Engineer: The target is a KTSC domain-containing protein from Bacteroidota: MGNLFENKTLEISAEGVKIVVSEYTVNDQQVFRLLFSDGRLPLVITRISALSSNLWTSIPQGRQKEAELFGKEISKHLKT

The starting nanobody, numbered sequentially, is: QVQLQESGGGLVQAGGSLRLSCAASGTTVSSFEPGWYRQAPGKQREWVAGILTSGTIIYADFVKGRFTISRDNAKNTVFLQMNSLKPEDTAVYYCNREDVETIGALDPWGKGTQVTVSS

Here is the predicted structure of the unmutated complex.
């Protein structure tokens, strides 16, 4: 595993919104907390391991579309 | 056990300033990531500002440099300094925390403190 976030946070942009992403490890599970520039409530997402698919979900559940959208964007930074 | 109590709201004319306080008990303000939120009548609650464990401070765009979040460990209190207030800042303001061990859950909301900005 290389450097995930060099400065312990990552700034991404999606749908015209700036997002500050913080990474945490809880019980050996990688968890990401998103703070949005548009004032929407913070979102916590995690990647669920599944065969042949990128599965992201929110903690708590209820913001699945956002989890999928922003999880894909975060994944681009994890691979690089 | 852990309680966060908001205070410092009031009625102020547009262009004025207020300083909100979030006094913590049962924990220390250095042990969590505080955030300020607000809710106007009939609207959804919004995130306003927060302090990360690194000490990094993040603001929502509508703040536009008018608000400053800070924390004073000696007073065990988080502050929101609100300058250049506008009528659209009228809302009940809340502080809350996110426990690192229960990431994704906010504590129950307190009563908040009312901020009313008249034109």
């Amino acid at each position: 595993m290389g450097n995930l976030f060099e400065n312990k946070t990552l700034e991404i942009s999606a749908e015209g919104v700036k997002i500050v992403v913080s990474e945490y490890t809880v019980n050996d599970q990688q968890v990401f907390r998103l703070l949005f520039s548009d004032g929407r409530l913070p979102l916590v997402i995690t990647r669920i391991s599944a065969l042949s698919s990128n599965l992201w979900t929110s903690i708590p559940q209820g913001r699945q579309k956002e989890a999928e959208l922003f999880g894909k964007e975060i994944s681009k930074h994890l691979k690089t | 056990q852990v309680q966060l109590q908001e205070s410092g709201g009031g009625l102020v004319q547009a262009g004025g300033s207020l300083r909100l306080s979030c006094a913590a008990s049962g924990t220390t303000v250095s042990s969590f990531e505080p955030g300020w939120y607000r809710q106007a009548p009939g609207k959804q609650r919004e995130w306003v500002a927060g302090i990360l464990t690194s000490g990094t401070i993040i603001y929502a765009d509508f703040v536009k440099g008018r608000f400053t979040i800070s924390r004073d460990n000696a007073k065990n209190t988080v502050f929101l300094q609100m300058n250049s207030l506008k009528p659209e800042d009228t809302a009940v303001y809340y502080c809350n925390r996110e426990d690192v061990e229960t990431i994704g859950a906010l504590d129950p909301w307190g009563k908040g403190t009312q901020v009313t900005v008249s034109s």

Every structure and binding effect we discuss is a computational prediction, not a measurement.

What does T53L in CDR2 do?

Analyst: It is expected to help. Neither threonine nor the more hydrophobic leucine keeps a steady contact with the target, so the contacts don't explain the gain. This candidate becomes the incumbent, the design that further edits build on.

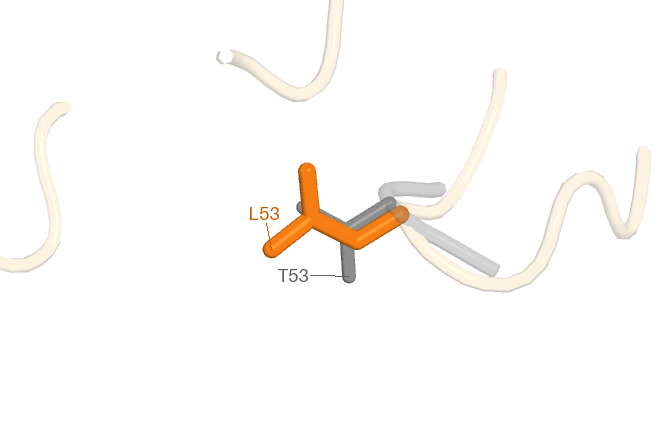
T53L is shown with the old side chain gray and the new one orange; target residues, blue in close-ups, are too distant to appear here. Throughout, dashed lines are the polar contacts of just the one model drawn; the description keeps to bonds found in a majority of the models.

Engineer: What about L52I and I58V in CDR2, with E101Y and I103L in CDR3?

Analyst: Together they are expected to help, and all are carried forward. Tyr101 rests against the target's Val26, which glutamate only grazed. Leu103 also reaches Val26 while keeping contact with the target's Ile59. Val58 meets the target's Leu35 as well as Val20, and Ile52 stays peripheral. Better coverage of hydrophobic surface is a plausible reason, though no single edit can take the credit.

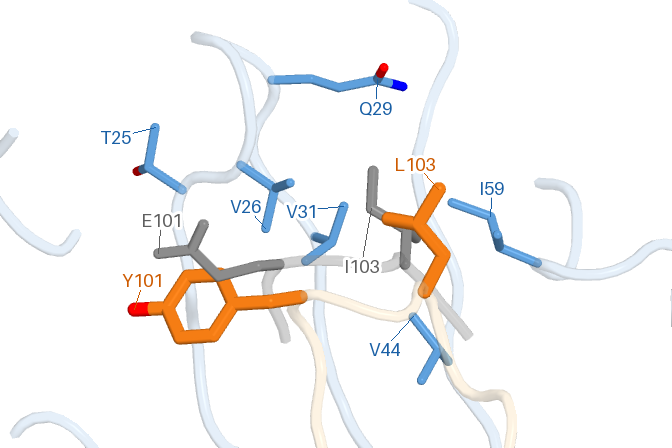
I103L and E101Y are shown with target residues including Val26, Val44 and Ile59.

Engineer: How do T28S, I52L, L53I and E98F fare?

Analyst: They are expected to hurt. In CDR3, Glu98 lies against the target's Arg33. Phenylalanine keeps that contact and adds the target's Tyr24 and Val44, but removes a negative charge beside the arginine, which may matter more. The other edited residues make little or no contact, and framework Phe62 loses the target's Gly39.

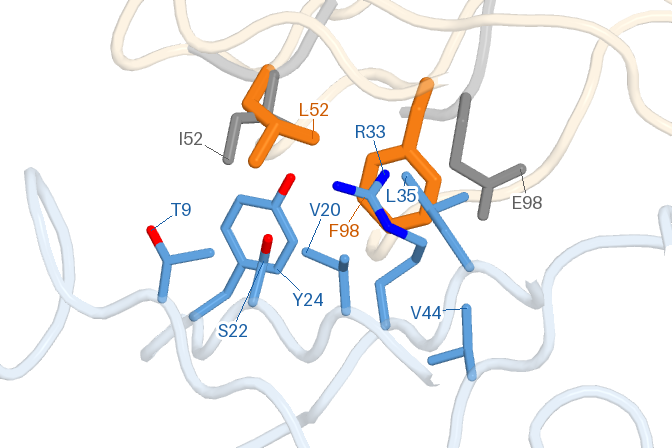
I52L and E98F appear with target residues including Tyr24, Arg33 and Leu35.

Engineer: And E33G in CDR1, with L53I, L103V and G104N?

Analyst: This set is expected to hurt. The binder's Glu33 forms a salt bridge with the target's Arg33 and a hydrogen bond to its Tyr24. Glycine, lacking a side chain, loses both. The shorter Val103 also loosens its hold on the target's Val26 and Ile59. Ile53 gains the target's Phe5 and Asn104 settles against Ile59, apparently without compensating.

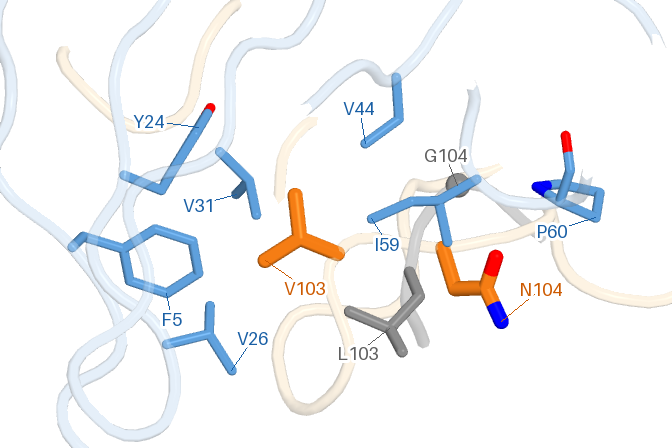
L103V and G104N are drawn with target residues including Val26, Val44 and Ile59.

Engineer: What happens with E33D, V58N, E98Q and L103I?

Analyst: They are expected to hurt badly. The candidate has no reliable predicted placement, so its contacts can't be read. Shortening one acid and neutralizing another near the target's Arg33 could contribute, as could putting polar asparagine against its hydrophobic Val20 and Leu35.

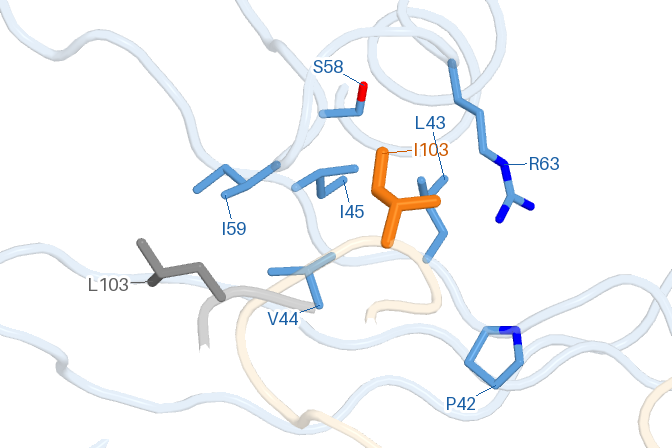
L103I is laid onto the incumbent's pose, near target residues including Val44 and Ile59.

Engineer: Suppose the edits stay within CDR1, with S31N and E33L?

Analyst: The pair is expected to hurt. Binder position 31 has no steady contact either way. Leu33 only brushes the target's Tyr24 and Arg33, and its hydrocarbon side chain can supply neither the hydrogen bond nor the salt bridge, which is the likely cost.

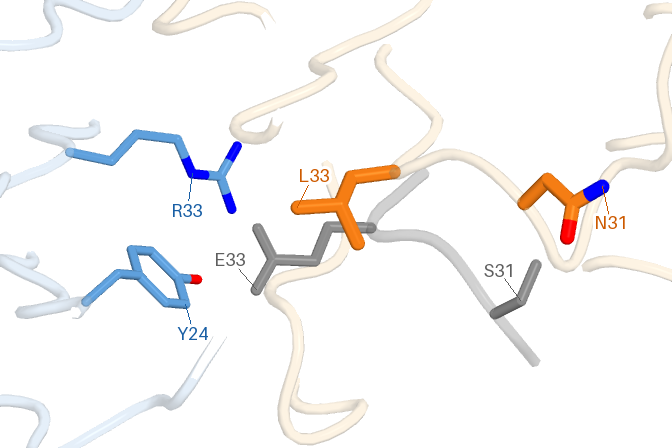
E33L and S31N are shown with the target's Tyr24 and Arg33.

Engineer: How about E33Q with Y101R?

Analyst: That is also expected to hurt. Gln33 keeps the hydrogen bond to the target's Tyr24 and lies against its Arg33, but is neutral and forms no salt bridge. Arg101 only skims the target's Val26, and the binder's Phe62 loses the target's Gly39. Lost charge, looser packing or both may be responsible.

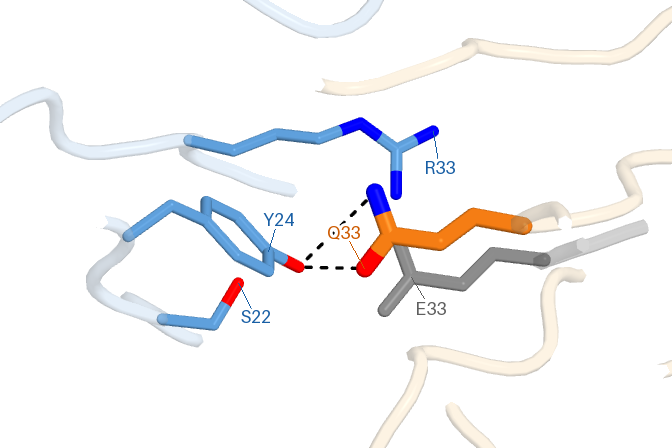
E33Q appears with the target's Ser22, Tyr24 and Arg33.

Engineer: What do E33F and G104L do?

Analyst: They are expected to hurt a great deal. Leu104 fits against the target's Val44 and Ile59, which glycine hardly reached, but neighboring Leu103 loses the target's Val26. Phe33 makes no steady contact, so the added hydrophobic contact seems a poor trade for glutamate's polar bonds.

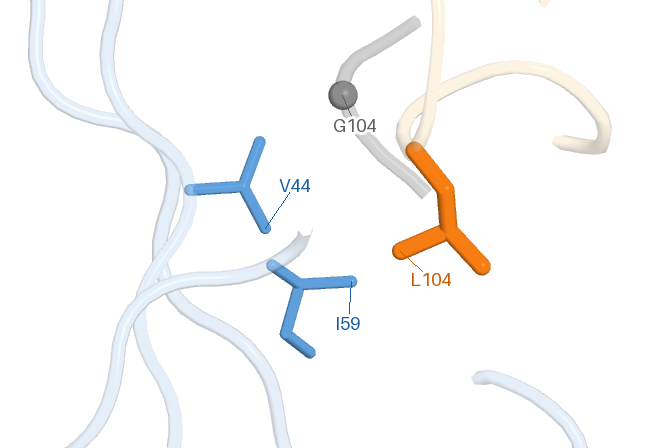
G104L is drawn with the target's Val44 and Ile59.

Engineer: And the candidate with E33D, L53I, V58I and V100S?

Analyst: Those edits are expected to hurt severely. Yet Asp33 keeps both bonds to the target's Tyr24 and Arg33, Ile58 preserves valine's contacts, and Ile53 moves against Tyr24. The clearest loss is in CDR3, where Val100 covered Tyr24 and Arg33 and the small, polar serine makes only glancing contact. That may contribute, but it isn't isolated. Keeping the salt bridge is evidently not enough.

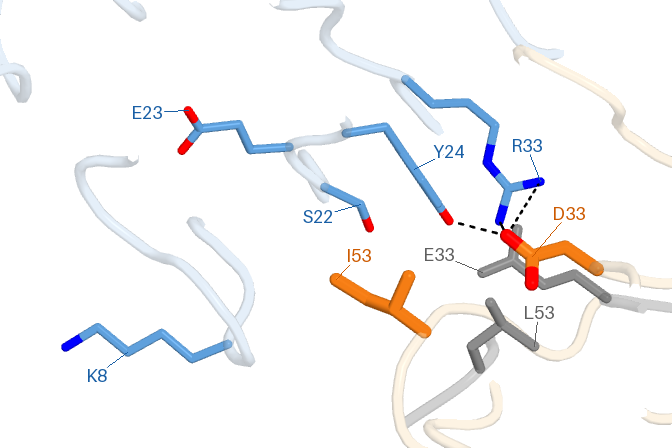
E33D and L53I are shown with target residues including Tyr24 and Arg33.

Engineer: What comes of E33S, V100R, Y101R and G104Y?

Analyst: The combination is expected to hurt. Tyr104 spreads over the target's Leu43, Val44, Ile59 and Pro60, but Ser33 loses glutamate's bonds, and the new arginines give up close contact with the target's Tyr24, Arg33 and Val26. Their positive charge may also suit the area around Arg33 poorly. The binder's Phe62 again loses its contact.

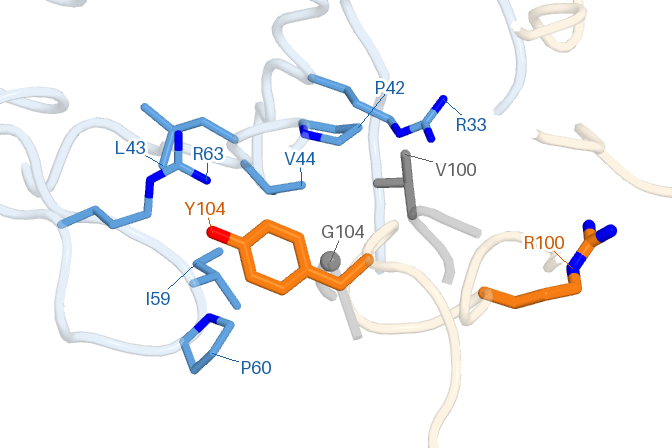
G104Y and V100R appear with target residues including Arg33, Val44 and Ile59.

Engineer: How does E33I with V58F compare?

Analyst: It is expected to hurt greatly. No dependable binding arrangement emerges, so any reason is an inference. Isoleucine cannot form the salt bridge, and phenylalanine may be too bulky where valine meets the target's Val20 and Leu35.

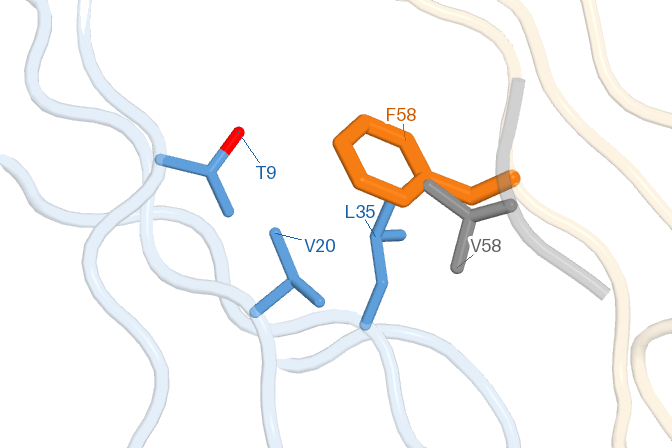
V58F is drawn with the target's Thr9, Val20 and Leu35.

Engineer: What about E33W and E98Q?

Analyst: These too are expected to hurt badly. The binder's placement is again too uncertain to give contacts. Both glutamates beside the target's Arg33 are gone, one replaced by a large ring system, which plausibly spoils the match in charge and shape.

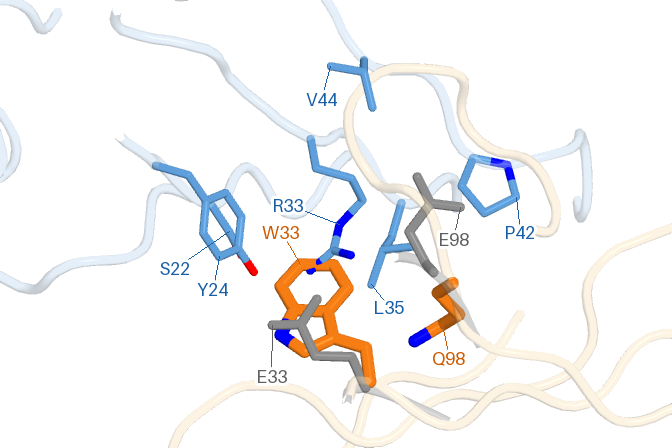
E33W and E98Q are laid onto the incumbent's pose, near target residues including Tyr24 and Arg33.

Engineer: And T102R alone?

Analyst: It is expected to make little difference, so the incumbent stays. Although its CDR3 neighbors touch the target, position 102 has no steady contact as threonine or arginine, which may be why the charge is tolerated.

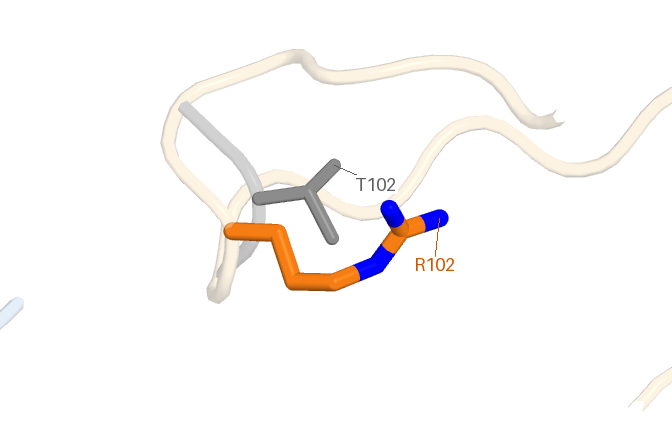
T102R is shown with no target residue near enough to draw.

Engineer: What happens with E33Y, Y59S, L103V and G104L?

Analyst: Together they are expected to hurt severely. Tyr33 only brushes the target's Arg33, giving up both the salt bridge and the hydrogen bond to its Tyr24. Val103 stays against the target's Ile59 but loses its Val26. Leu104 finds no steady contact this time, and binder position 59 has none before or after. The lost polar bonds and thinner CDR3 packing probably contribute, though their shares can't be separated.

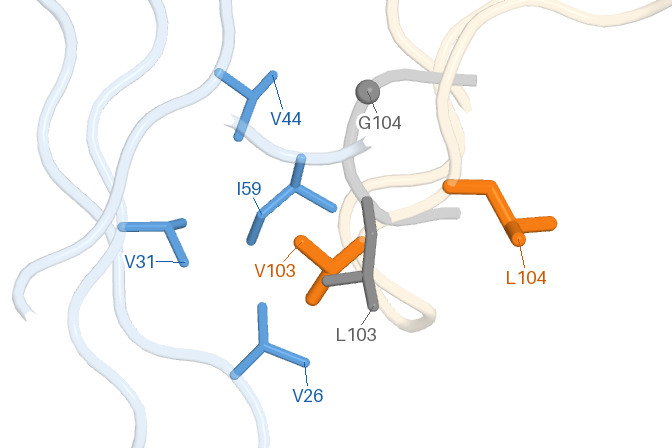
L103V and G104L are drawn with the target's Val26, Val31, Val44 and Ile59.

Engineer: What is the effect of S31I with D99S?

Analyst: Predicted binding is about unchanged, and neither edit is kept. Binder position 31 still makes no steady contact, while Ser99 now grazes the target's Pro42 and Val44. The target's Glu6 gains contact with the binder's Leu53 and a backbone hydrogen bond with Ser54, but also sits near the binder's like-charged Glu33. These effects may cancel.

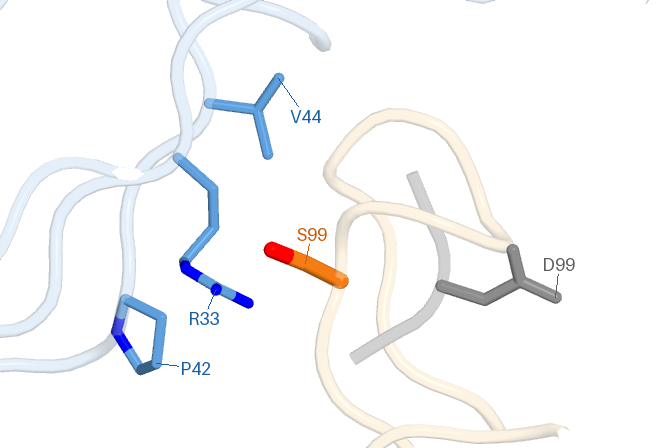
D99S is shown with the old binder laid onto the new pose, beside the target's Arg33, Pro42 and Val44.

Engineer: How do I57T in CDR2 and A105E in CDR3 fare?

Analyst: They are expected to help, and this candidate becomes the incumbent. Both side chains become more polar, but neither position holds a steady target contact before or after. The binder's Leu103 even loses the target's Val26, so the contacts don't account for the gain.

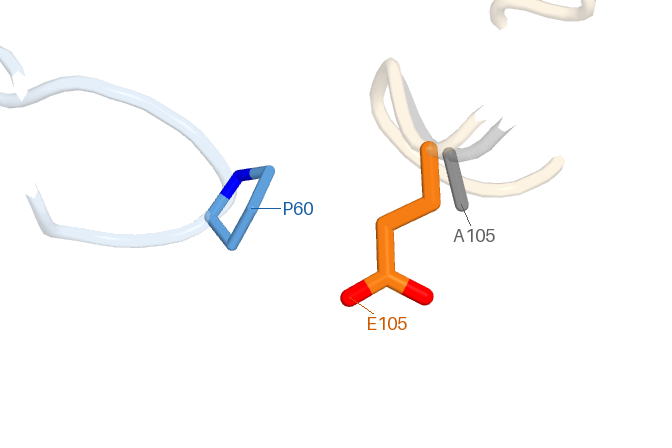
A105E is shown with the target's Pro60.

Engineer: Which design is best overall?

Analyst: The incumbent, carrying L52I, T53L, I57T, I58V, E101Y, I103L and A105E. It is predicted to bind far better than the start, with a confidently modelled interface.

Its sequence is: QVQLQESGGGLVQAGGSLRLSCAASGTTVSSFEPGWYRQAPGKQREWVAGIILSGTTVYADFVKGRFTISRDNAKNTVFLQMNSLKPEDTAVYYCNREDVYTLGELDPWGKGTQVTVSS

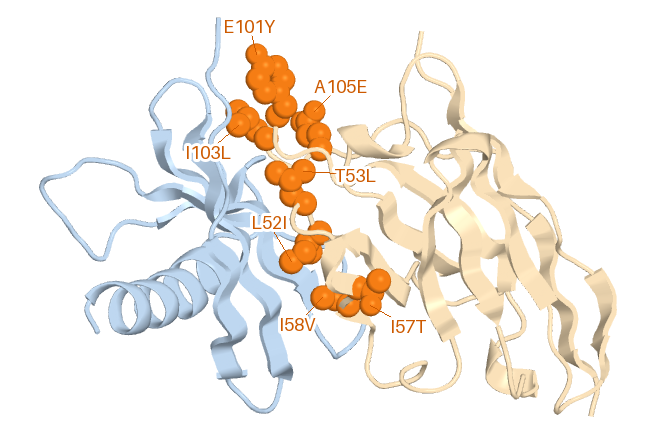
The whole final complex shows the target in pale blue and the binder in pale orange, with side chains that differ from the start as orange spheres.

Engineer: What does this target want from a binder?

Analyst: The predictions favor glutamate at binder position 33, pairing with the target's Arg33 and hydrogen bonding to its Tyr24, with the binder's Glu98 making a backbone hydrogen bond to the same arginine. Every candidate replacing either glutamate fares worse, though always with other edits present.

Around that polar center, they favor hydrophobic side chains on the target's strands: binder Val100 on target Tyr24 and Val31, Tyr101 on Val26, Leu103 on Ile59, Val58 on Val20 and Ile52 on Thr9. The unedited framework residues Tyr37, Trp47, Asp61 and Phe62 hold the target's loop from Ser37 to Pro42 through aromatic packing and backbone hydrogen bonds.

They disfavor candidates that remove those two glutamates, put serine or arginine at binder position 100, arginine at 101, or asparagine or phenylalanine at 58. Extra bulk at 104 never makes up for losing Glu33 in these predictions.